# An antibody Fv against a NifU family Fe-S cluster assembly protein

The target was the SUF system NifU family Fe-S cluster assembly protein from a Candidatus Woesearchaeota archaeon: MKTETIKESIDPNQIGEGPLTEEQQIYKENILDHYRNPHHKGTLSNATFTHTEHNPLCGDVITMHLMIKNNQITDVKFDGHGCTISQASASMLTDKLQEMTLDKIKKITRDEIMEMIGVPLGPVRSRCALLALRTVIKGLENLQ

The starting Fv, numbered sequentially along each chain: VH: EVQLQQSGTVLARPGASVKMSCEASGYTFTKYRMHWVKQRPGQGLEWIGAINPENDLTSYIQKFKGKAKLTAVTSTTSVYMELSSLTNEDSAVYYCTLAENRALLLYWGQGTLVTVSA VL: EIVLTQSPVTLSVTPGDSVSLSCRASRDVLKFLHWFQQTSHESPRLLIKYASMSVSGIPSRFSGSGSGTDFTLSINSVETEDFGMYFCQQHGYNTVTFGGGTKLEIK

Here is the predicted structure of the unmutated complex.
């Protein structure tokens, strides 16, 4: 019997890989604050689009609701469930998206999301952090 | 060894536009955001906005949307700010400043003085 | 937009005095607040990062405290080179804002 299950199991509330620097501890506190007090969590009944993505490794589910007028975000909400990282990232992303044009949203990079998180993440946790952005990008592709 | 060299003093008339530069050296240009800060004589610091040279994404505080335009040129490792429709209120020193990690404004240029007068 | 209110506007002291400068944020910024010094005709200099963390090359007489909305910069035993302007800066949201500044001047 192999012990591979230990390395494939992810604690959804684990924040950061290994010991954190003093600066990274401040970013950990920011992650926890967004998890406990999410910004813009909810739904928009008249959203321009609503789109949902899943992360099967963590069981995370993120739904993004965007109101778009004149090629620009006028309101955004997120809903769903999952680990601390995916929920906090969605909360932070809703702040970042305010008033952003669609062309600029498509240019948001993985590195910008990781900088927003501020703590080191392994490959699996990085997918959790990117879930909200992927949800927005996929939703925009469906709008054409 | 990080250096931010800004362009020289600008004298301009009301209604005109000015474009000033910030030439960066001593680091990987596309890795960090460049921020711009305004300081009127005898007054405090006012953040204008920032640009990410990797993807040209910009952000501005509301007051400067439509007033300031940031661009980046990777081949010369330079960032430019254009101010349009100048008024006396635009007379100020303008700093470029390099952010480490989001908006930790660690290195500052020497400033560019802009004077707007009839 | 997050407003940072600094007090006092001006603080007149004698070298050797110890002082505290206040910065109040209009919304919770956790510890995403930094302190800058600007002496006459020079660019601002980072003094304290993340509310209370030391910055390399800055004298130990400068220290910071606070979190959330209330922040303090302390200078133990002011020296003549410390006179000038002090600004707080936040980046807890999409944009950056600065406080209006405190002028530290010789009595």
């Amino acid at each position: 019997m192999k012990t591979e299950t230990i390395k494939e199991s992810i604690d959804p509330n684990q924040i950061g890989e290994g010991p954190l620097t003093e600066e990274q501890q401040i970013y950990k506190e920011n992650i926890l604050d967004h998890y406990r007090n999410p910004h813009h969590k909810g739904t928009l009944s008249n959203a321009t689009f609503t789109h949902t993505e899943h992360n099967p490794l963590c069981g995370d589910v993120i739904t993004m609701h965007l109101m778009i007028k004149n090629n620009q975000i006028t309101d955004v909400k997120f809903d769903g469930h999952g680990c601390t990282i995916s929920q906090a990232s969605a909360s932070m992303l809703t702040d970042k998206l305010q008033e952003m044009t669609l062309d600029k949203i498509k240019k948001i990079t993985r590195d910008e999301i990781m900088e927003m998180i501020g703590v080191p993440l392994g490959p699996v946790r990085s997918r959790c952090a990117l879930l909200a952005l992927r949800t927005v990008i996929k939703g925009l592709e469906n709008l054409q | 060894e990080v250096q931010l060299q800004q362009s020289g003093t600008v004298l301009a008339r009301p209604g005109a536009s000015v474009k000033m530069s910030c030439e960066a050296s001593g680091y990987t240009f596309t890795k960090y955001r460049m921020h711009w800060v305004k300081q009127r004589p005898g007054q405090g610091l006012e953040w204008i906005g920032a640009i990410n040279p990797e993807n040209d994404l910009t952000s501005y505080i509301q007051k400067f949307k439509g007033k300031a335009k940031l661009t980046a040129v990777t081949s010369t490792t330079s960032v430019y700010m254009e101010l349009s429709s100048l008024t006396n209120e635009d007379s100020a020193v303008y700093y470029c400043t390099l952010a480490e990690n989001r908006a930790l404004l660690l290195y500052w240029g020497q400033g560019t003085l802009v004077t707007v007068s009839a | 937009e997050i407003v940072l209110t600094q007090s006092p506007v001006t603080l007149s002291v004698t070298p050797g005095d110890s002082v505290s400068l206040s910065c109040r944020a209009s919304r919770d910024v956790l510890k995403f607040l930094h302190w800058f010094q600007q002496t006459s005709h020079e660019s601002p200099r980072l003094l304290i990062k993340y509310a209370s963390m030391s910055v390399s090359g800055i004298p130990s007489r400068f220290s910071g405290s606070g979190s959330g909305t209330d922040f303090t910069l302390s200078i133990n035993s002011v020296e003549t080179e410390d006179f000038g302007m002090y600004f707080c800066q936040q980046h807890g949201y999409n944009t950056v804002t600065f406080g209006g500044g405190t002028k530290l001047e010789i009595k």

All structures and binding effects here are model predictions, not experimental findings.

## CDR-H2 and the target's K104–E112 stretch

The first mutant was heavy-chain N55V, in CDR-H2. The asparagine had hydrogen-bonded to the target's E112 and K107 backbone. The predicted effect on binding was positive, and this mutant became the parent. Valine packed against target K107 and T109, suggesting that a compact nonpolar contact could repay the lost hydrogen bonds.

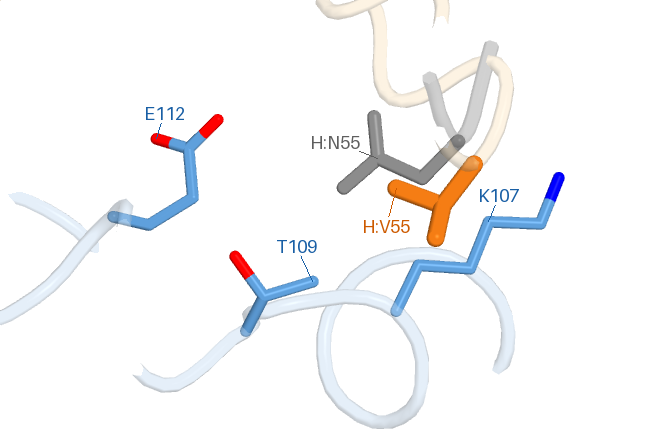
Heavy-chain N55V near target K107, T109 and E112, with the old side chain gray, the new one orange and target residues blue. These views use one predicted model apiece and draw its polar contacts as dashes; some don't hold up in repeat predictions, and the text doesn't count them.

Heavy-chain L57I and L104I came next. L57 had rested against target K104, K107, I108 and E112, while L104 had no steady contact. The pair seemed to leave predicted affinity lower and was dropped. I57 lost target E112, and neighboring heavy-chain V55 and T58 lost contacts too, perhaps because isoleucine's earlier branch fitted differently. L104I could also have contributed.

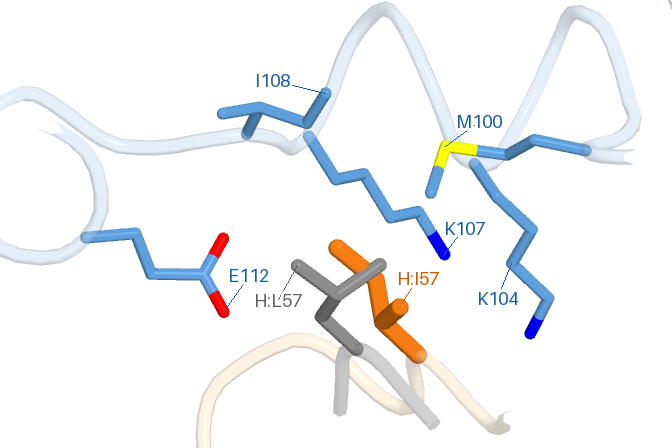
Heavy-chain L57I near target K104, K107, I108 and E112.

## The CDR3 loops and their surroundings

Heavy-chain R102L was paired with light-chain G92K. R102 had lain against target Y27 and E115, its backbone hydrogen-bonding to E115, and G92 had made no steady contact. As modeled, the pair enhanced binding, giving a new parent. L102 packed against target E115 and M116, while K92 hydrogen-bonded to target N30 and formed a salt bridge with D33. Light-chain H91 also gained a hydrogen bond to target Y27. Reaching an unpaired carboxylate plausibly helped, though neither edit was tested alone.

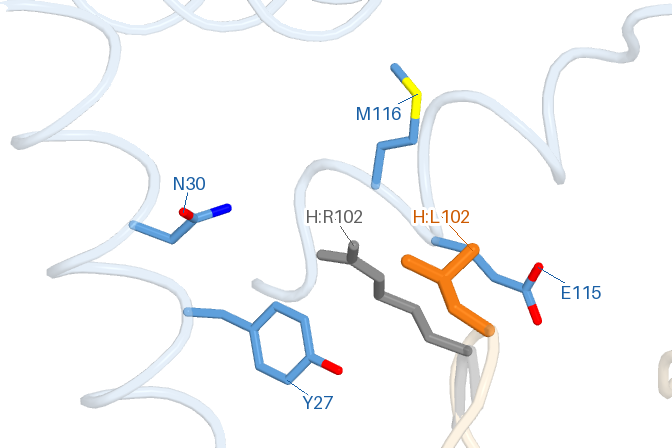
Heavy-chain R102L near target Y27, N30, E115 and M116.

Heavy-chain L57I returned alongside heavy-chain N101K. L57 still touched the target's K104–E112 stretch, and N101 hydrogen-bonded to target E23. With these edits, predicted binding appeared unaffected, so the parent stayed. I57 kept only target K107 and I108, and K101 lay against Y27. A new salt bridge from heavy-chain D56 to target K104 may have offset the losses.

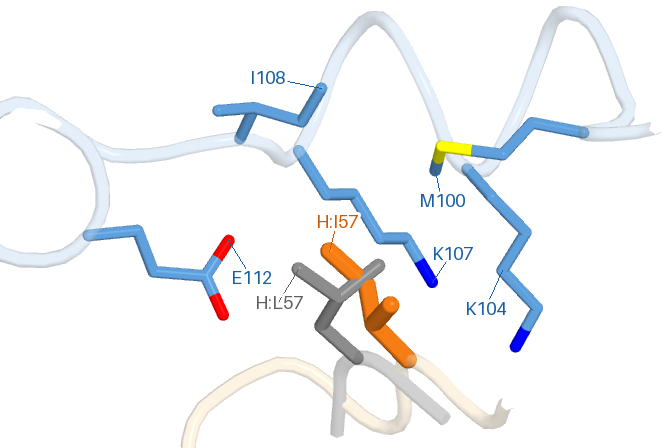
Heavy-chain L57I near target K104, K107, I108 and E112.

Another mutant combined heavy-chain L57Y, at that same leucine, with light-chain M53F in CDR-L2, where methionine had touched target E22 and E23. The computed effect was negative, and neither edit was kept. Y57 shifted toward target K96 and M100, and F53 added I26, but hydrogen bonds to target E23 and E112 disappeared. The rings may have displaced nearby polar partners.

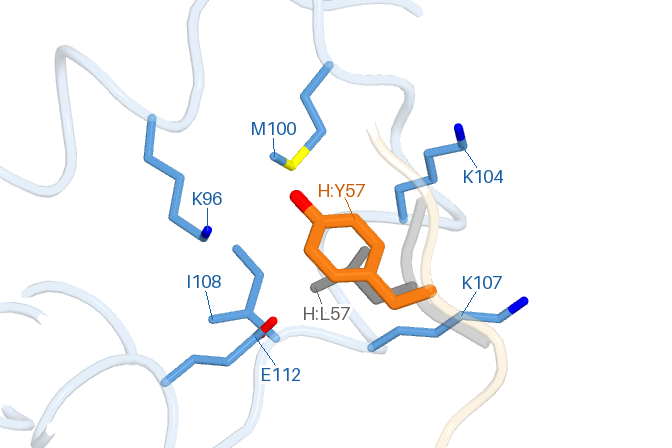
Heavy-chain L57Y near target K96, M100, K104 and E112.

Heavy-chain V55L was then tried with light-chain L30D, H91Y and N94H. V55 had touched target K107 and T109, and L30 target N30 and D33; H91 and N94 had hydrogen-bonded to target Y27 and the D95 backbone, respectively. Predicted affinity seemed far lower, and the mutant was discarded. The model could not place it reliably, leaving the cause unclear, although an aspartate near target D33 might have been repelled.

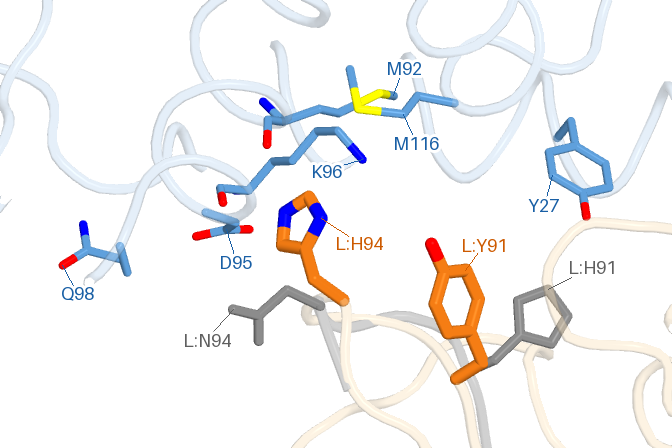
Light-chain N94H and H91Y, laid onto the parent's pose, near target Y27, D95 and K96.

Heavy-chain N101K was next paired with light-chain N94S, replacing the asparagines bonded to target E23 and the D95 backbone. Modeled binding was essentially unchanged, and the parent was retained. K101 only grazed target E23, Y27, E115 and G118, and S94 only brushed D95 and K96, suggesting that neither original hydrogen bond was indispensable.

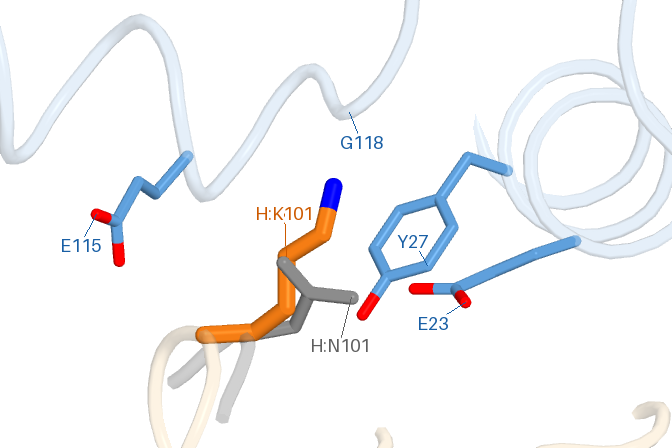
Heavy-chain N101K near target E23, Y27, E115 and G118.

The following mutant carried heavy-chain Y32H, V55N and N101K with light-chain T95P. Y32 and T95 had no steady contacts, V55 touched target K107 and T109, and N101 bonded to target E23. Predicted binding appeared enhanced, and this became the parent. N55 recovered its original hydrogen bonds. K101 now formed a salt bridge with target E23, packed against Y27 and G118, and hydrogen-bonded to the G118 backbone. Because lysine had brought no net gain in earlier combinations, the other edits may have helped seat it, although H32 and P95 made no steady target contact.

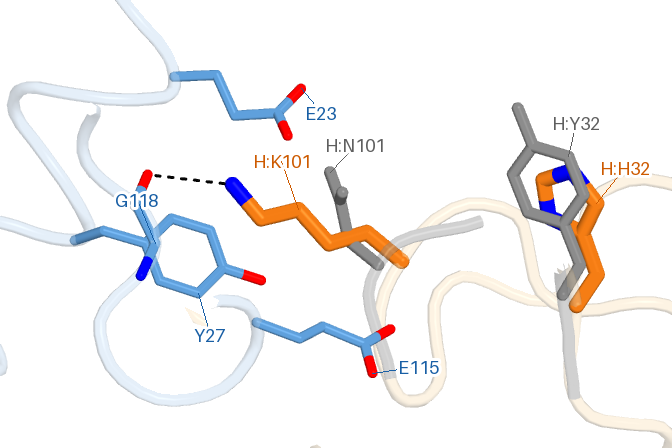
Heavy-chain N101K and Y32H near target E23, Y27, E115 and G118.

Heavy-chain K101E and light-chain Y50V followed. K101 held the contacts just described, while Y50 covered target E23, I26 and Y27 and hydrogen-bonded to Y27. The predicted effect was strongly negative, and the pair was rejected. No dependable pose emerged. Glutamate would probably repel target E23, and valine could replace neither tyrosine's broad ring nor its hydroxyl.

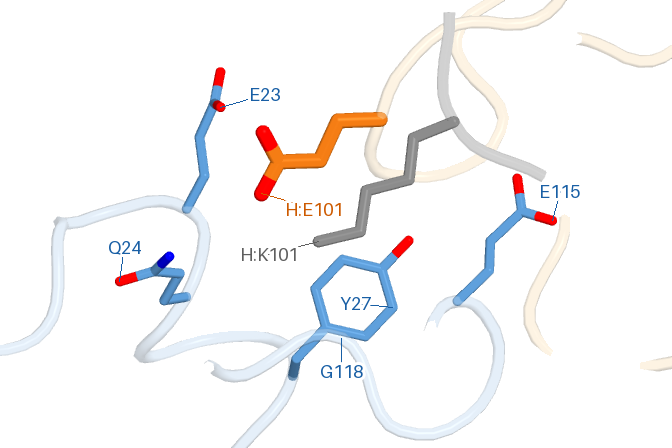
Heavy-chain K101E near target E23, Y27, E115 and G118.

Heavy-chain E54L and E100L removed acidic side chains. E54 had sat near the like-charged target D111, and E100 had no steady contact. Predicted affinity seemed to stay where it was, so the parent stood. L54 merely skimmed target T109, and L100 target E115. Any relief of repulsion was apparently small or canceled, perhaps by the loss of light-chain H91's bond to target Y27.

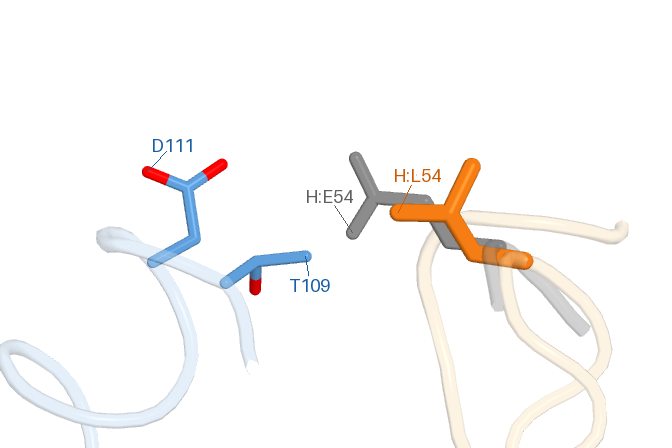
Heavy-chain E54L near target T109 and D111.

## The light-chain face and the heavy-chain loops opposite

Heavy-chain N55Y was combined with light-chain L30D, F32T and K92H. N55 had bonded to target K107 and E112. L30 had touched target N30, F32 had covered I26, Y27 and N30, and K92 had engaged N30 and D33. In the model, binding was severely impaired, and the edits were abandoned. With no trustworthy pose, the cause remained uncertain, but losing both an aromatic surface and a positive charge against this helix was a plausible one.

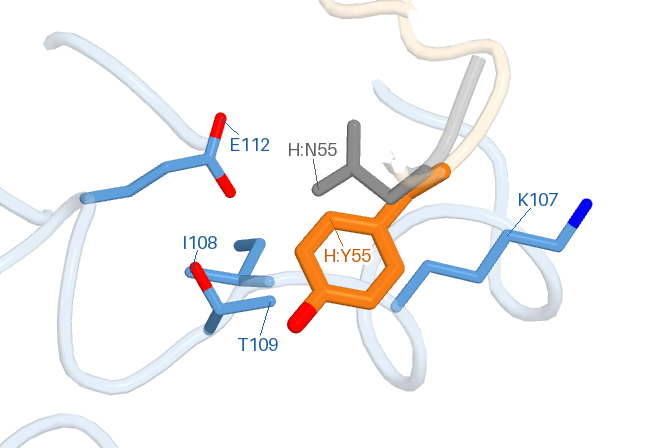
Heavy-chain N55Y, laid onto the parent's pose, near target K107, T109 and E112.

Light-chain L30F altered only the CDR-L1 leucine touching target N30. Predicted binding appeared diminished, so leucine stayed. The ring packed against target I26 and E29 instead, while heavy-chain K101 lost its packing on target G118 and light-chain H91 its bond to Y27. The extra bulk probably nudged the whole interface.

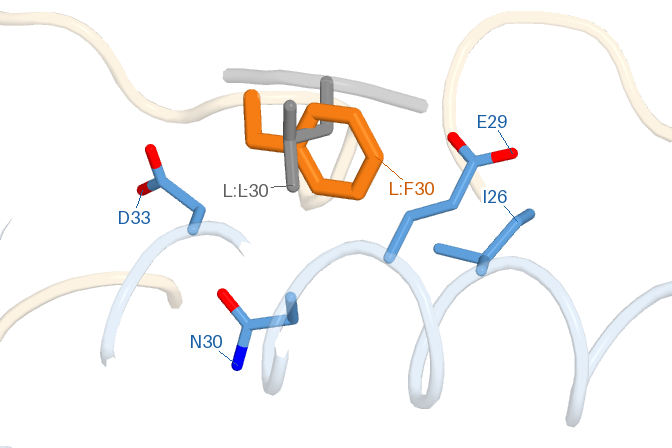
Light-chain L30F near target I26, E29, N30 and D33.

Heavy-chain N55Y reappeared with heavy-chain L102M. N55 had bonded to target K107 and E112, and L102 had packed against target Y27 and E115, with a backbone hydrogen bond to E115. The computed effect was negative, and the parent remained. Y55 touched target K107 and T109, and M102 touched E115 and M116. Similar contacts had accompanied earlier gains, so heavy-chain K101's separation from target G118 may have mattered more.

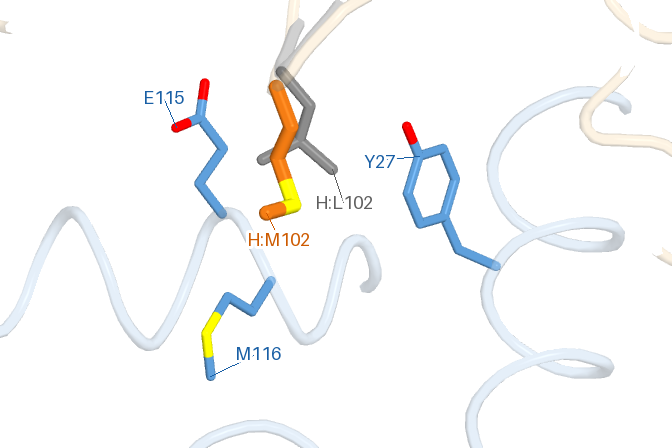
Heavy-chain L102M near target Y27, E115 and M116.

Heavy-chain E54T and light-chain M53Y replaced the glutamate near target D111 and the methionine against target E22 and E23. Predicted affinity seemed lower, and both were set aside. T54 made no steady contact, Y53 traded target E23 for I26, and heavy-chain K101 lost its salt bridge. As with M53F, a ring here may have disturbed bonding around target E23.

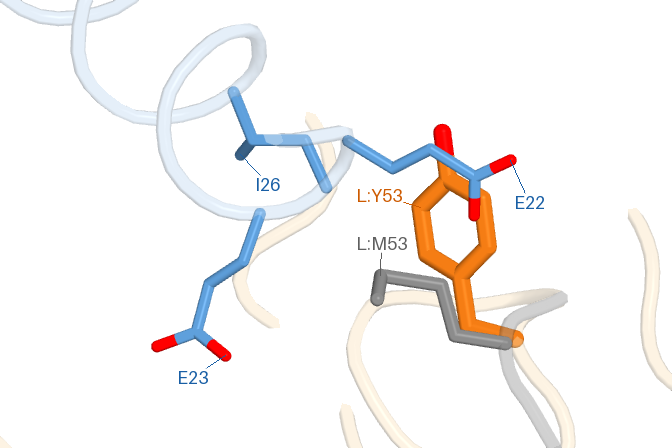
Light-chain M53Y near target E22, E23 and I26.

Heavy-chain D56G and L102P were tried with light-chain M53L and K92N. D56 had no steady contact; L102 had touched target Y27 and E115, M53 target E22 and E23, and K92 target N30 and D33. Modeled binding was greatly impaired, and the parent was kept. L53 added target I26, but N92 scarcely reached N30, and the salt bridges to target D33 and E23 vanished. P102, lacking a backbone NH, retained only packing on target E115. These polar losses probably added up.

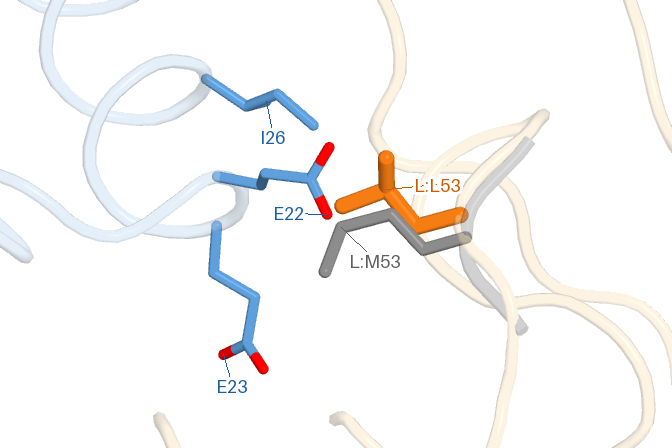
Light-chain M53L near target E22, E23 and I26.

## The whole interface

The best design carried heavy-chain Y32H, N101K and R102L with light-chain G92K and T95P. Its predicted binding was far better than the starting Fv's, with a confidently modeled interface.

Its sequence was: VH: EVQLQQSGTVLARPGASVKMSCEASGYTFTKHRMHWVKQRPGQGLEWIGAINPENDLTSYIQKFKGKAKLTAVTSTTSVYMELSSLTNEDSAVYYCTLAEKLALLLYWGQGTLVTVSA VL: EIVLTQSPVTLSVTPGDSVSLSCRASRDVLKFLHWFQQTSHESPRLLIKYASMSVSGIPSRFSGSGSGTDFTLSINSVETEDFGMYFCQQHKYNPVTFGGGTKLEIK

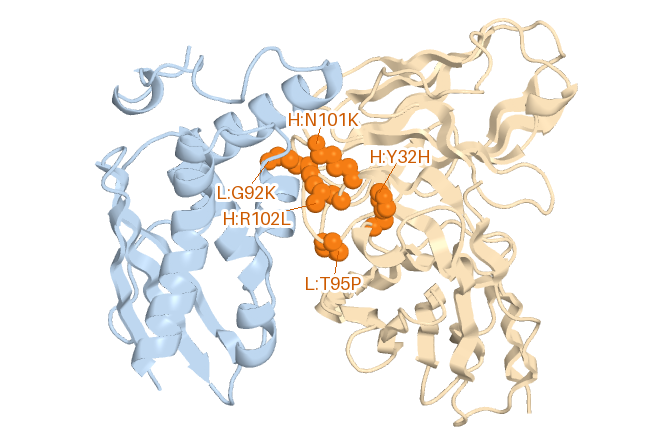
The final complex, with the target pale blue, the binder pale orange and side chains that differ from the start as orange spheres.

The predictions favored positive charges facing the target's acidic residues: heavy-chain K101 at E23, light-chain K92 at D33, and the never-edited heavy-chain R33 at E112 and E115. The best design also kept aromatic light-chain F32 and Y50 over target I26 and Y27, and leucines at heavy-chain 57 and 102 and light-chain 30. Heavy-chain 55 suited a compact side chain, either valine for packing or asparagine for hydrogen bonds.

The predictions argued against a bulky ring at light-chain 30. Less certainly, because these edits came in combinations, they disfavored rings at light-chain 53 and heavy-chain 55 and 57, acids at light-chain 30 and heavy-chain 101, proline at heavy-chain 102, and shrinking light-chain F32, Y50 or K92.